Q: The target is a bacterial HIT family hydrolase: MTETHCVFCRIVAGEIPSTRVIEDARTLCFMDINPATPGHCLVIPKIHRENIYTMAEDECLDVMRTTKRVVDAIASTLKPEGLNLLQANGLHAWQTVFHFHIHVIPRYVNDPIKLPWIPRHGDAEEVRRNGERIRSFFG

The starting binder is a nanobody: EVQLVESGGGLVQAGGSLRLFCAASGFTISLYLVAWLRQAPGKRREWVALIAIDGELRYADSVKDRFTISRDNAKNTVSLQMNSLKPEDTAIYFCARFGLLAGELWGQGTQVTVSS

Predicted starting complex, target first:
Amino acid sequence: MTETHCVFCRIVAGEIPSTRVIEDARTLCFMDINPATPGHCLVIPKIHRENIYTMAEDECLDVMRTTKRVVDAIASTLKPEGLNLLQANGLHAWQTVFHFHIHVIPRYVNDPIKLPWIPRHGDAEEVRRNGERIRSFFG
Amino acid sequence: EVQLVESGGGLVQAGGSLRLFCAASGFTISLYLVAWLRQAPGKRREWVALIAIDGELRYADSVKDRFTISRDNAKNTVSLQMNSLKPEDTAIYFCARFGLLAGELWGQGTQVTVSS
Repeated sequence: MTETHCVFCRIVAGEIPSTRVIEDARTLCFMDINPATPGHCLVIPKIHRENIYTMAEDECLDVMRTTKRVVDAIASTLKPEGLNLLQANGLHAWQTVFHFHIHVIPRYVNDPIKLPWIPRHGDAEEVRRNGERIRSFFG
Repeated sequence: EVQLVESGGGLVQAGGSLRLFCAASGFTISLYLVAWLRQAPGKRREWVALIAIDGELRYADSVKDRFTISRDNAKNTVSLQMNSLKPEDTAIYFCARFGLLAGELWGQGTQVTVSS
């Protein structure tokens, strides 16, 4: 499915220029034009899927396979001190383009990235209860 | 300083129109998803309209066909045109921007009151 207004679909179609890294029949990796750090790129399915909930399992696996190849290439070339993989689903998880994409973000000592949450001490009973609730879905 | 400032709120009769403005300073508004959300007294904050980085527009069902969100990159603003207003549209309206590594930034809100 291709959405004519989606910027990533237009990149896939070649209607908008991009710096492509690698691609296969079903996935594409291209450079983010507003990078958080040097080497920041995006891995996407070529088919338009809004978020993880609309992705088929095999589509998730294809995207993850391409992501791993890109991560290994970045490790060998740019040699960052660390790396983040980030993916957001929905407005309140801060998804900003509604075509599924994995951010590959190389990390460097003193880079400007600050993750936006503060860990808190967990309530052991609450943690167990939530785990049991999630587990119950699987039977 | 990085901030969002809403304006354009006020009192309006049912069936009337208002236009809200959200001005960004200290950052480029087109690099973010921007949304309007609202909170009525005693209710949870709910999203109303958004414009994604790629320009995709989305609206809550309750305002679809009555409200229009738009972005003016030259003025670094987002606006919300609200037509055919109803008393249930009465709320504090917030502009917010969202970015995966930037988190969320909220304006202070502007009151919209729709009288019957």

Where do they meet?

A: Mostly on target loops, including the stretch from Leu91 to Phe98, and on strands bearing Leu86, His103 and Ile105. Numbering runs sequentially along each chain, not by an antibody scheme. None of these binders has been made or assayed; all structures and binding effects are predictions.

Q: What does Arg58His + Leu100Val do to the binder?

A: Arg58, in CDR2, forms a salt bridge with target Glu50 and rests against target Phe98; Leu100, in CDR3, touches target Leu86 and His103. The pair is expected to hurt. The salt bridge and the Leu86 contact disappear, probably because the shorter side chains cannot reach, though binder Ile53 picks up target Val97.

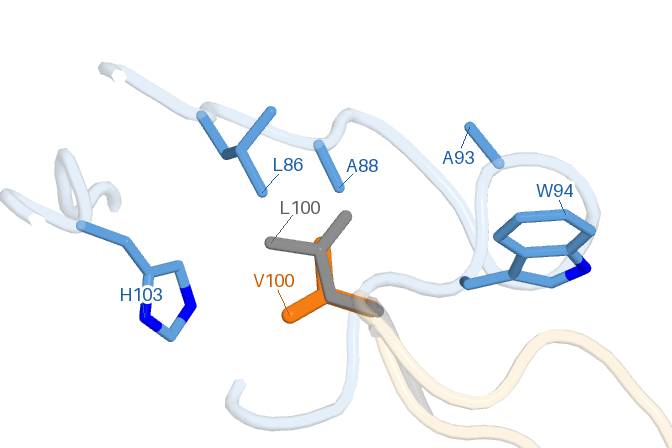
Leu100Val near target Leu86 and His103, with the old side chain gray, the new one orange and target residues blue. Throughout, dashed lines are the polar contacts of just the one model drawn; a bond that most other predictions lack is treated as absent in the text.

Q: What about Leu31His + Leu33Thr + Asp54Trp?

A: In CDR1, Leu31 touches target Asn34, and Leu33 meets target Leu91, Thr96 and Phe98. In CDR2, Asp54 hydrogen-bonds to the backbone of target Val7. This variant is expected to hurt badly. No reliable binding pose emerges, so contacts cannot explain why.

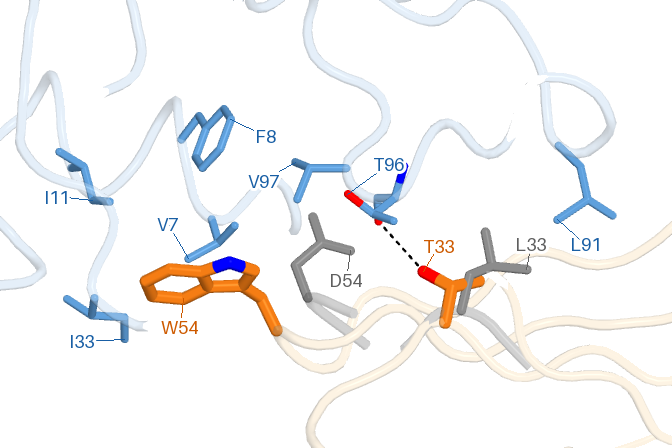
Asp54Trp and Leu33Thr with target Val7, Leu91 and Thr96.

Q: And Ala52His + Gly99Ile?

A: Ala52, in CDR2, sits against target Phe98, while Gly99, in CDR3, grazes target Trp94 and Thr96. Together the swaps are expected to hurt a great deal. The binder's placement becomes uncertain; perhaps one or both positions lack room for a larger residue.

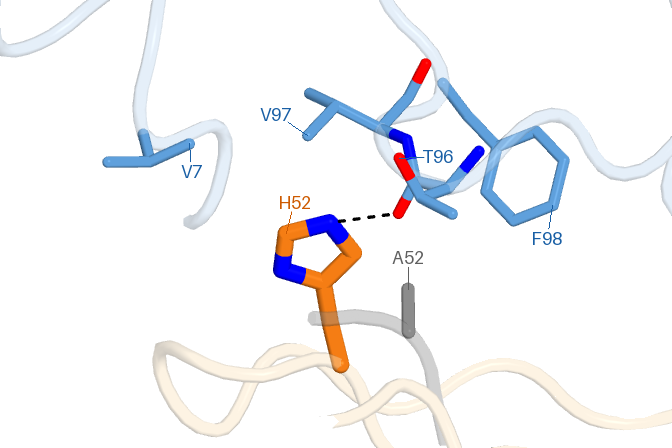
Ala52His beside target Thr96, Val97 and Phe98.

Q: How does Phe98Leu + Gly103Val fare?

A: The binder's own Phe98, in CDR3, lies against target Leu91 and Trp94, and Gly103 skims that tryptophan. Changing both is expected to hurt severely, leaving no dependable pose. Lost aromatic packing or crowding by the valine could be responsible.

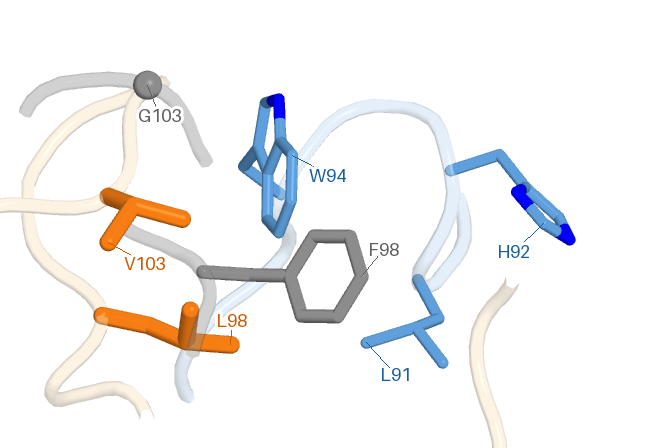
Phe98Leu and Gly103Val with target Leu91, His92 and Trp94.

Q: What of Ala52Tyr + Asp54Val + Arg58Ile?

A: These CDR2 residues contact target Phe98, Val7 and Glu50, respectively. The combination is expected to hurt greatly. Without a trustworthy pose, bulk at 52 and the missing charge at 58 are only possible causes.

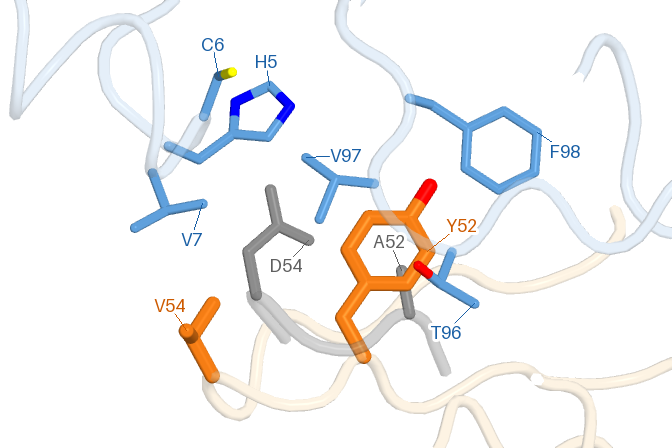
Asp54Val and Ala52Tyr near target Val7 and Phe98.

Q: And Leu50Met + Leu101Gly?

A: Leu50, in CDR2, touches target Phe98; Leu101, in CDR3, touches target Leu86 and Ile113. This is expected to hurt. Methionine adds target Leu91, but glycine only brushes target Lys114, so the hydrophobic contact lost at 101 may outweigh the gain.

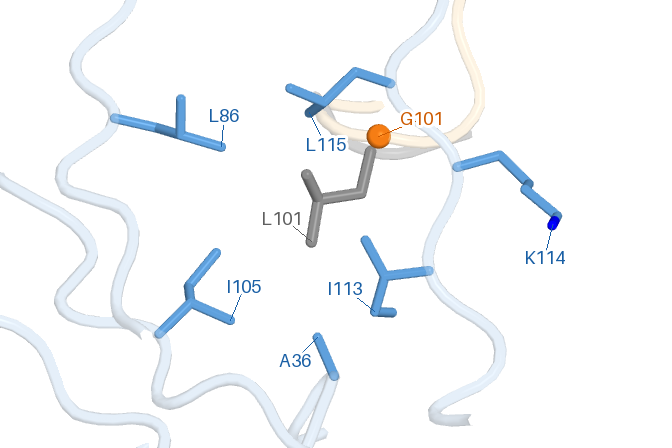
Leu101Gly with target Leu86, Ile113 and Lys114.

Q: What does Phe98Thr do alone?

A: It replaces the binder ring that meets target Leu91 and Trp94, and it is expected to hurt badly. No clear pose remains, suggesting that a small, polar, branched side chain is a poor substitute against this hydrophobic patch.

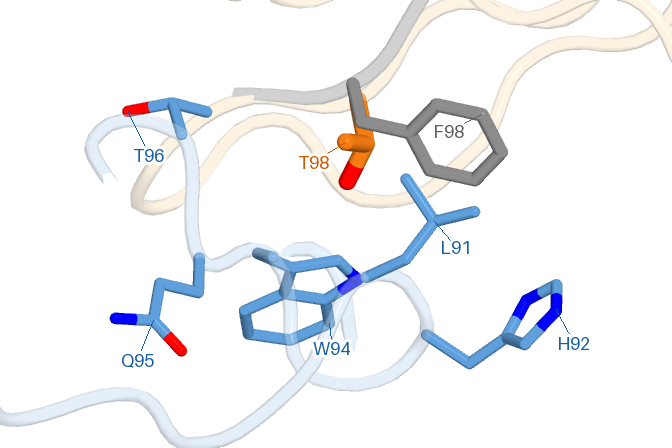
Phe98Thr beside target Leu91 and Trp94.

Q: How about Asp54Trp + Gly103Val?

A: Asp54 bonds to target Val7, and Gly103 lies at the edge of target Trp94. The pair is expected to hurt severely. The binder cannot be placed reliably; both swaps add bulk, so either might crowd the interface.

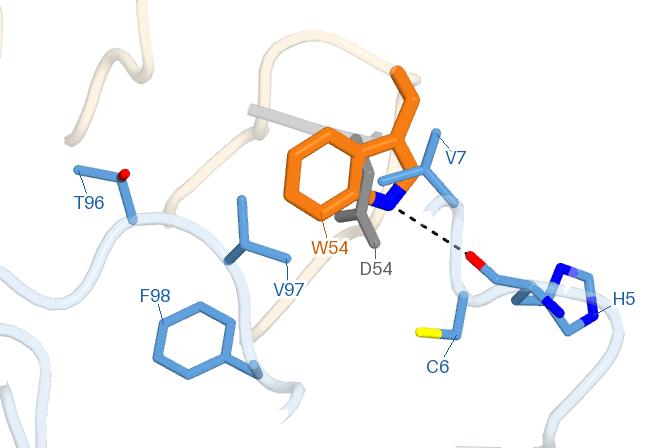
Asp54Trp near target His5, Cys6 and Val7.

Q: And Leu50Tyr?

A: Leu50 leans on target Phe98, and tyrosine there is expected to hurt, so the starting nanobody remains the best design so far. Tyr50 keeps the contact, but binder Ala52 and Arg58 lose theirs with the same ring. The larger side chain seems to disturb its neighbours' packing.

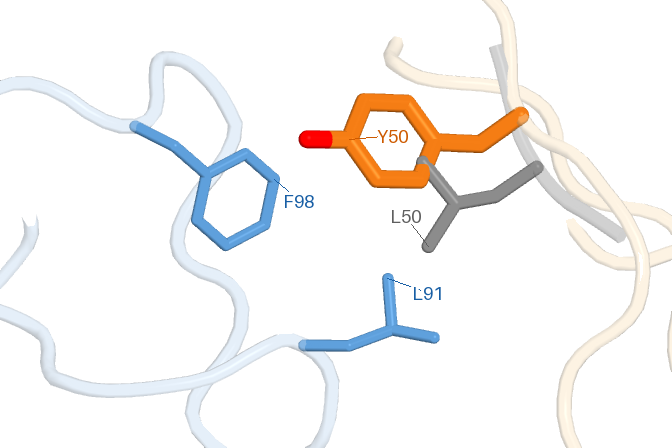
Leu50Tyr with target Leu91 and Phe98.

Q: What happens with Asp54Gly?

A: Asp54 both touches target Val7 and hydrogen-bonds to its backbone. The swap is expected to help, and the variant becomes the best design so far. Glycine hardly reaches Val7, but binder Ile53 gains contact with target Val97. Shedding the side chain may let the loop settle, or spare the cost of stripping water from a charge.

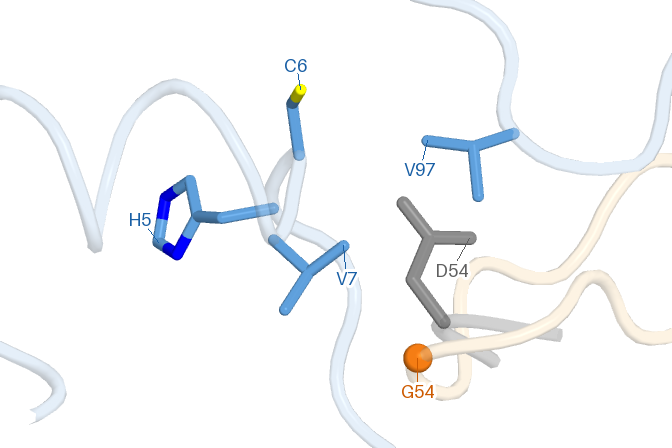
Asp54Gly near target Val7 and Val97.

Q: On that background, what does Leu31Asp + Glu104Gln do?

A: Leu31 touches target Asn34; Glu104, in CDR3, packs against and hydrogen-bonds to target Trp94. These swaps are expected to hurt. Asp31 scarcely meets Asn34, and Gln104 keeps only the hydrogen bond, so looser packing at either site may be the cause.

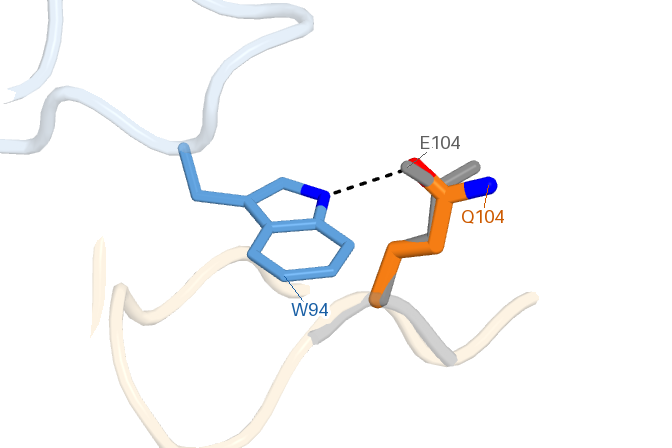
Glu104Gln beside target Trp94.

Q: And Leu57His + Leu100Tyr?

A: Leu57, in CDR2, has no lasting contact, while Leu100 meets target Leu86 and His103. The variant is expected to hurt. His57 stays unengaged and Tyr100 keeps the same partners, so the contacts do not explain the result.

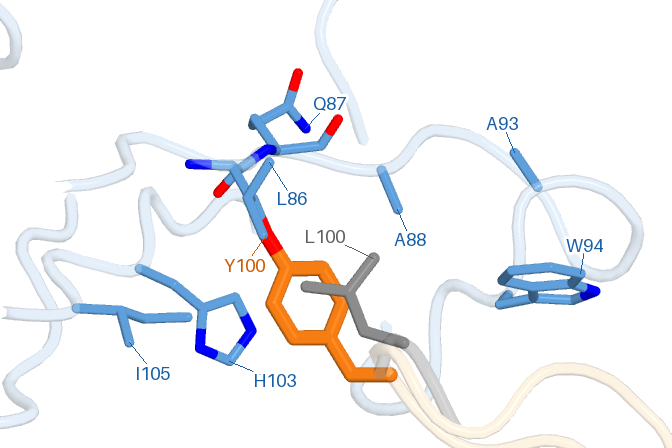
Leu100Tyr with target Leu86 and His103.

Q: What about Leu50Phe + Gly103Tyr?

A: Leu50 contacts target Phe98, and Gly103 grazes target Trp94. Installing both rings is expected to hurt greatly. Phe50 retains its partner, and Tyr103 reaches target Pro116. Accommodating the extra bulk may strain the fit despite that new contact.

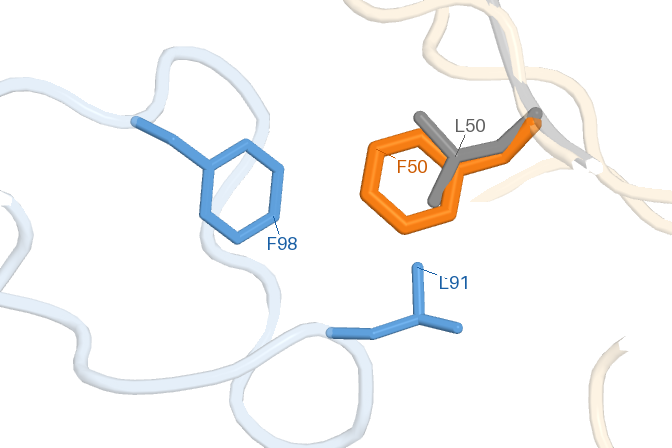
Leu50Phe beside target Leu91 and Phe98.

Q: How does Ile53Leu + Leu100Glu fare?

A: Ile53 touches target Thr96 and Val97 and shares a backbone-to-backbone hydrogen bond with Thr96. Leu100 rests on target Leu86 and His103. The pair is expected to help, and both swaps join the best design so far.

Leu53 preserves its position's contacts. Glu100 leaves Leu86 and nestles among target Ala88, Gln95, Thr96 and His103, hydrogen-bonding to target His101, His103 and both the backbone and side chain of Thr96. Binder Leu101 loses target Ile113. The carboxylate probably satisfies polar groups that leucine cannot, although its effect is not isolated from that of Leu53.

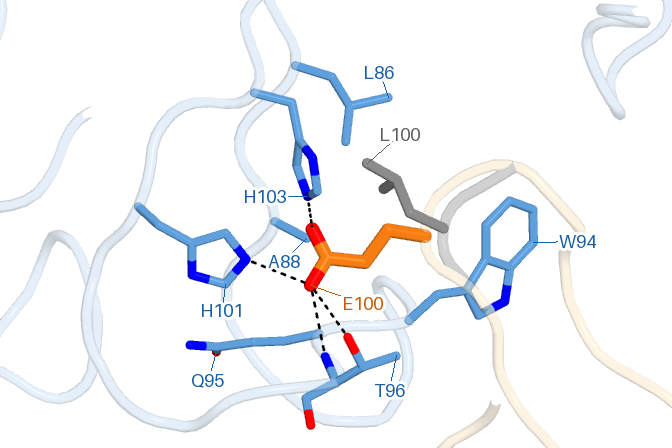
Leu100Glu among target Thr96, His101 and His103.

Q: From there, what does Ala52Tyr + Glu100His + Glu104Ile do?

A: Ala52 touches target Phe98, Glu100 holds that polar network, and Glu104 bonds to target Trp94. Replacing them is expected to hurt badly. No convincing pose results; lost hydrogen bonds and crowding at 52 are both plausible reasons.

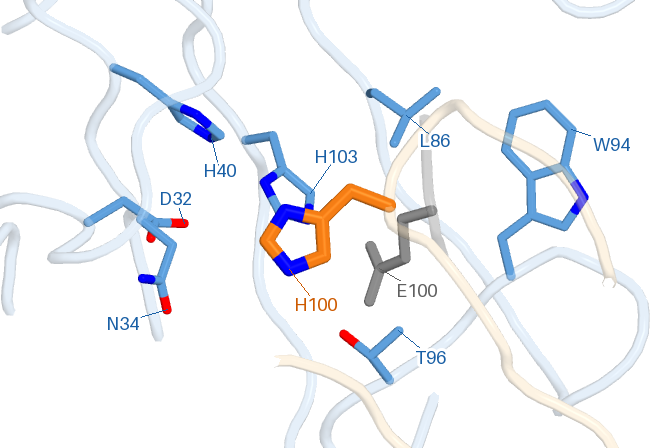
Glu100His near target His40, Thr96 and His103.

Q: And Glu56Tyr?

A: Glu56, in CDR2, lies against target His5. This single swap is expected to hurt severely. Tyrosine keeps His5 and adds target Phe98, so the contacts offer no explanation. The negative charge or slimmer shape of glutamate may matter.

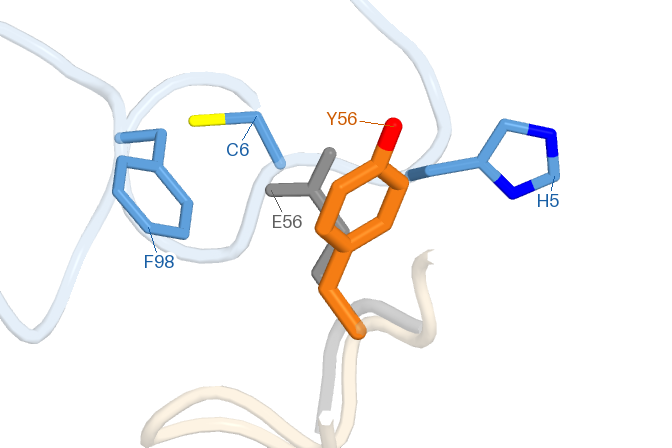
Glu56Tyr with target His5, Cys6 and Phe98.

Q: What of Leu33Ser + Phe98Gly?

A: Leu33 touches target Leu91, Thr96 and Phe98; binder Phe98 touches target Leu91 and Trp94. Shrinking both is expected to hurt. Ser33 now meets only target Trp94, which Gly98 merely brushes. Binder Ala35, Leu50 and Glu56 gain target Trp94, Leu91 and Phe98, respectively, while binder Leu53 loses target Val97. The interface appears to rearrange without fully replacing the lost hydrophobic surface.

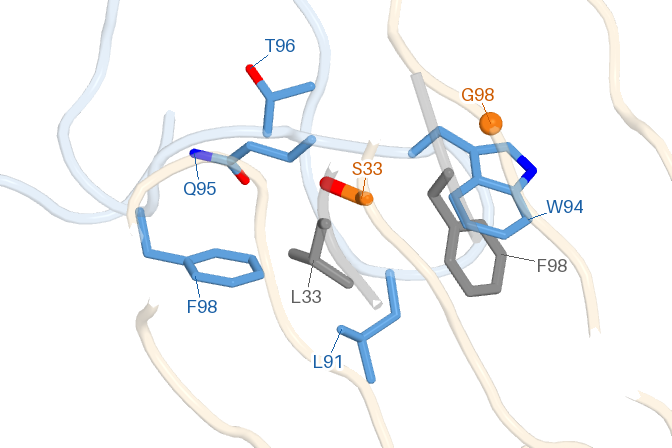
Leu33Ser and Phe98Gly near target Leu91, Trp94 and Phe98.

Q: And Ile29Val + Gly99Ser + Leu101Ile?

A: Ile29, in CDR1, makes no consistent contact; Gly99 skims target Trp94 and Thr96; Leu101 now touches target Leu86 and Ile105. The trio is expected to help and is kept. Positions 29 and 99 behave as before, Ile101 retains only Ile105, and binder Glu100 adds packing against target His101. CDR3 may seat its glutamate better, but no single swap can be credited.

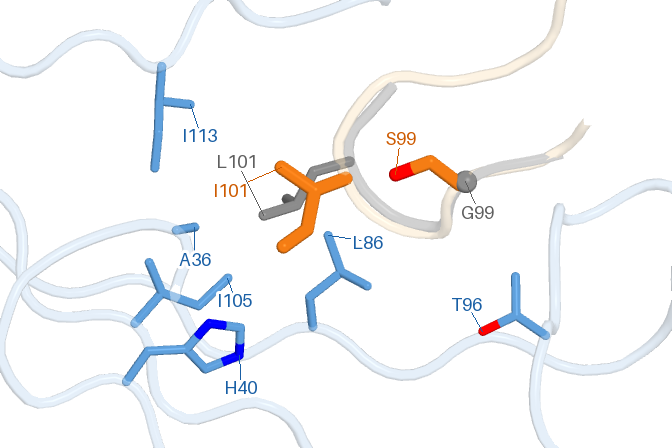
Leu101Ile and Gly99Ser with target Leu86, Thr96 and Ile105.

Q: Which design is best overall?

A: The one carrying Ile29Val + Ile53Leu + Asp54Gly + Gly99Ser + Leu100Glu + Leu101Ile. Together these swaps are expected to help greatly relative to the start, and the interface is predicted with confidence.

Its sequence is: EVQLVESGGGLVQAGGSLRLFCAASGFTVSLYLVAWLRQAPGKRREWVALIALGGELRYADSVKDRFTISRDNAKNTVSLQMNSLKPEDTAIYFCARFSEIAGELWGQGTQVTVSS

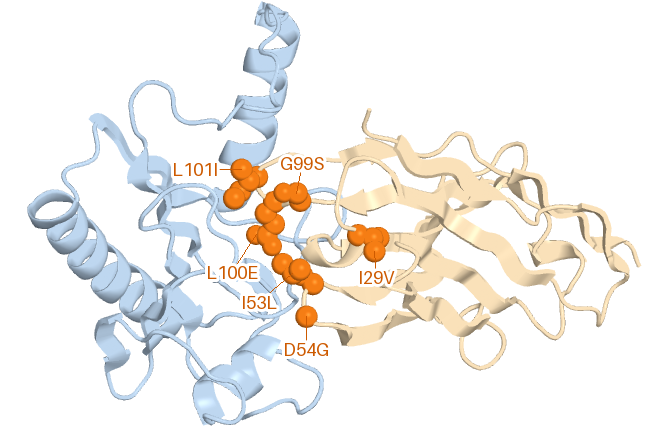
The whole final complex, with the target pale blue, the binder pale orange and side chains that differ from the start as orange spheres.

Q: What does this target want from a binder?

A: The predictions favor hydrophobic packing around target Leu91, Trp94 and Phe98, supplied by binder Leu33, Leu50, a small Ala52 and an aromatic Phe98. Alongside it, they favor binder Glu100 hydrogen-bonding to target Thr96, His101 and His103. Aliphatic residues suit binder positions 53, whose backbone pairs with target Thr96, and 101, beside target Ile105; glycine suits 54. Binder Leu31, Glu56, Arg58 and Glu104 are best retained against target Asn34, His5, Glu50 and Trp94, respectively.

Single swaps argue against tyrosine at binder positions 50 and 56 and threonine at 98. The predictions also disfavor bulk at 52, 54 and 103, and removing the charge at 58 or the side chain at 101, though that evidence comes only from combined swaps.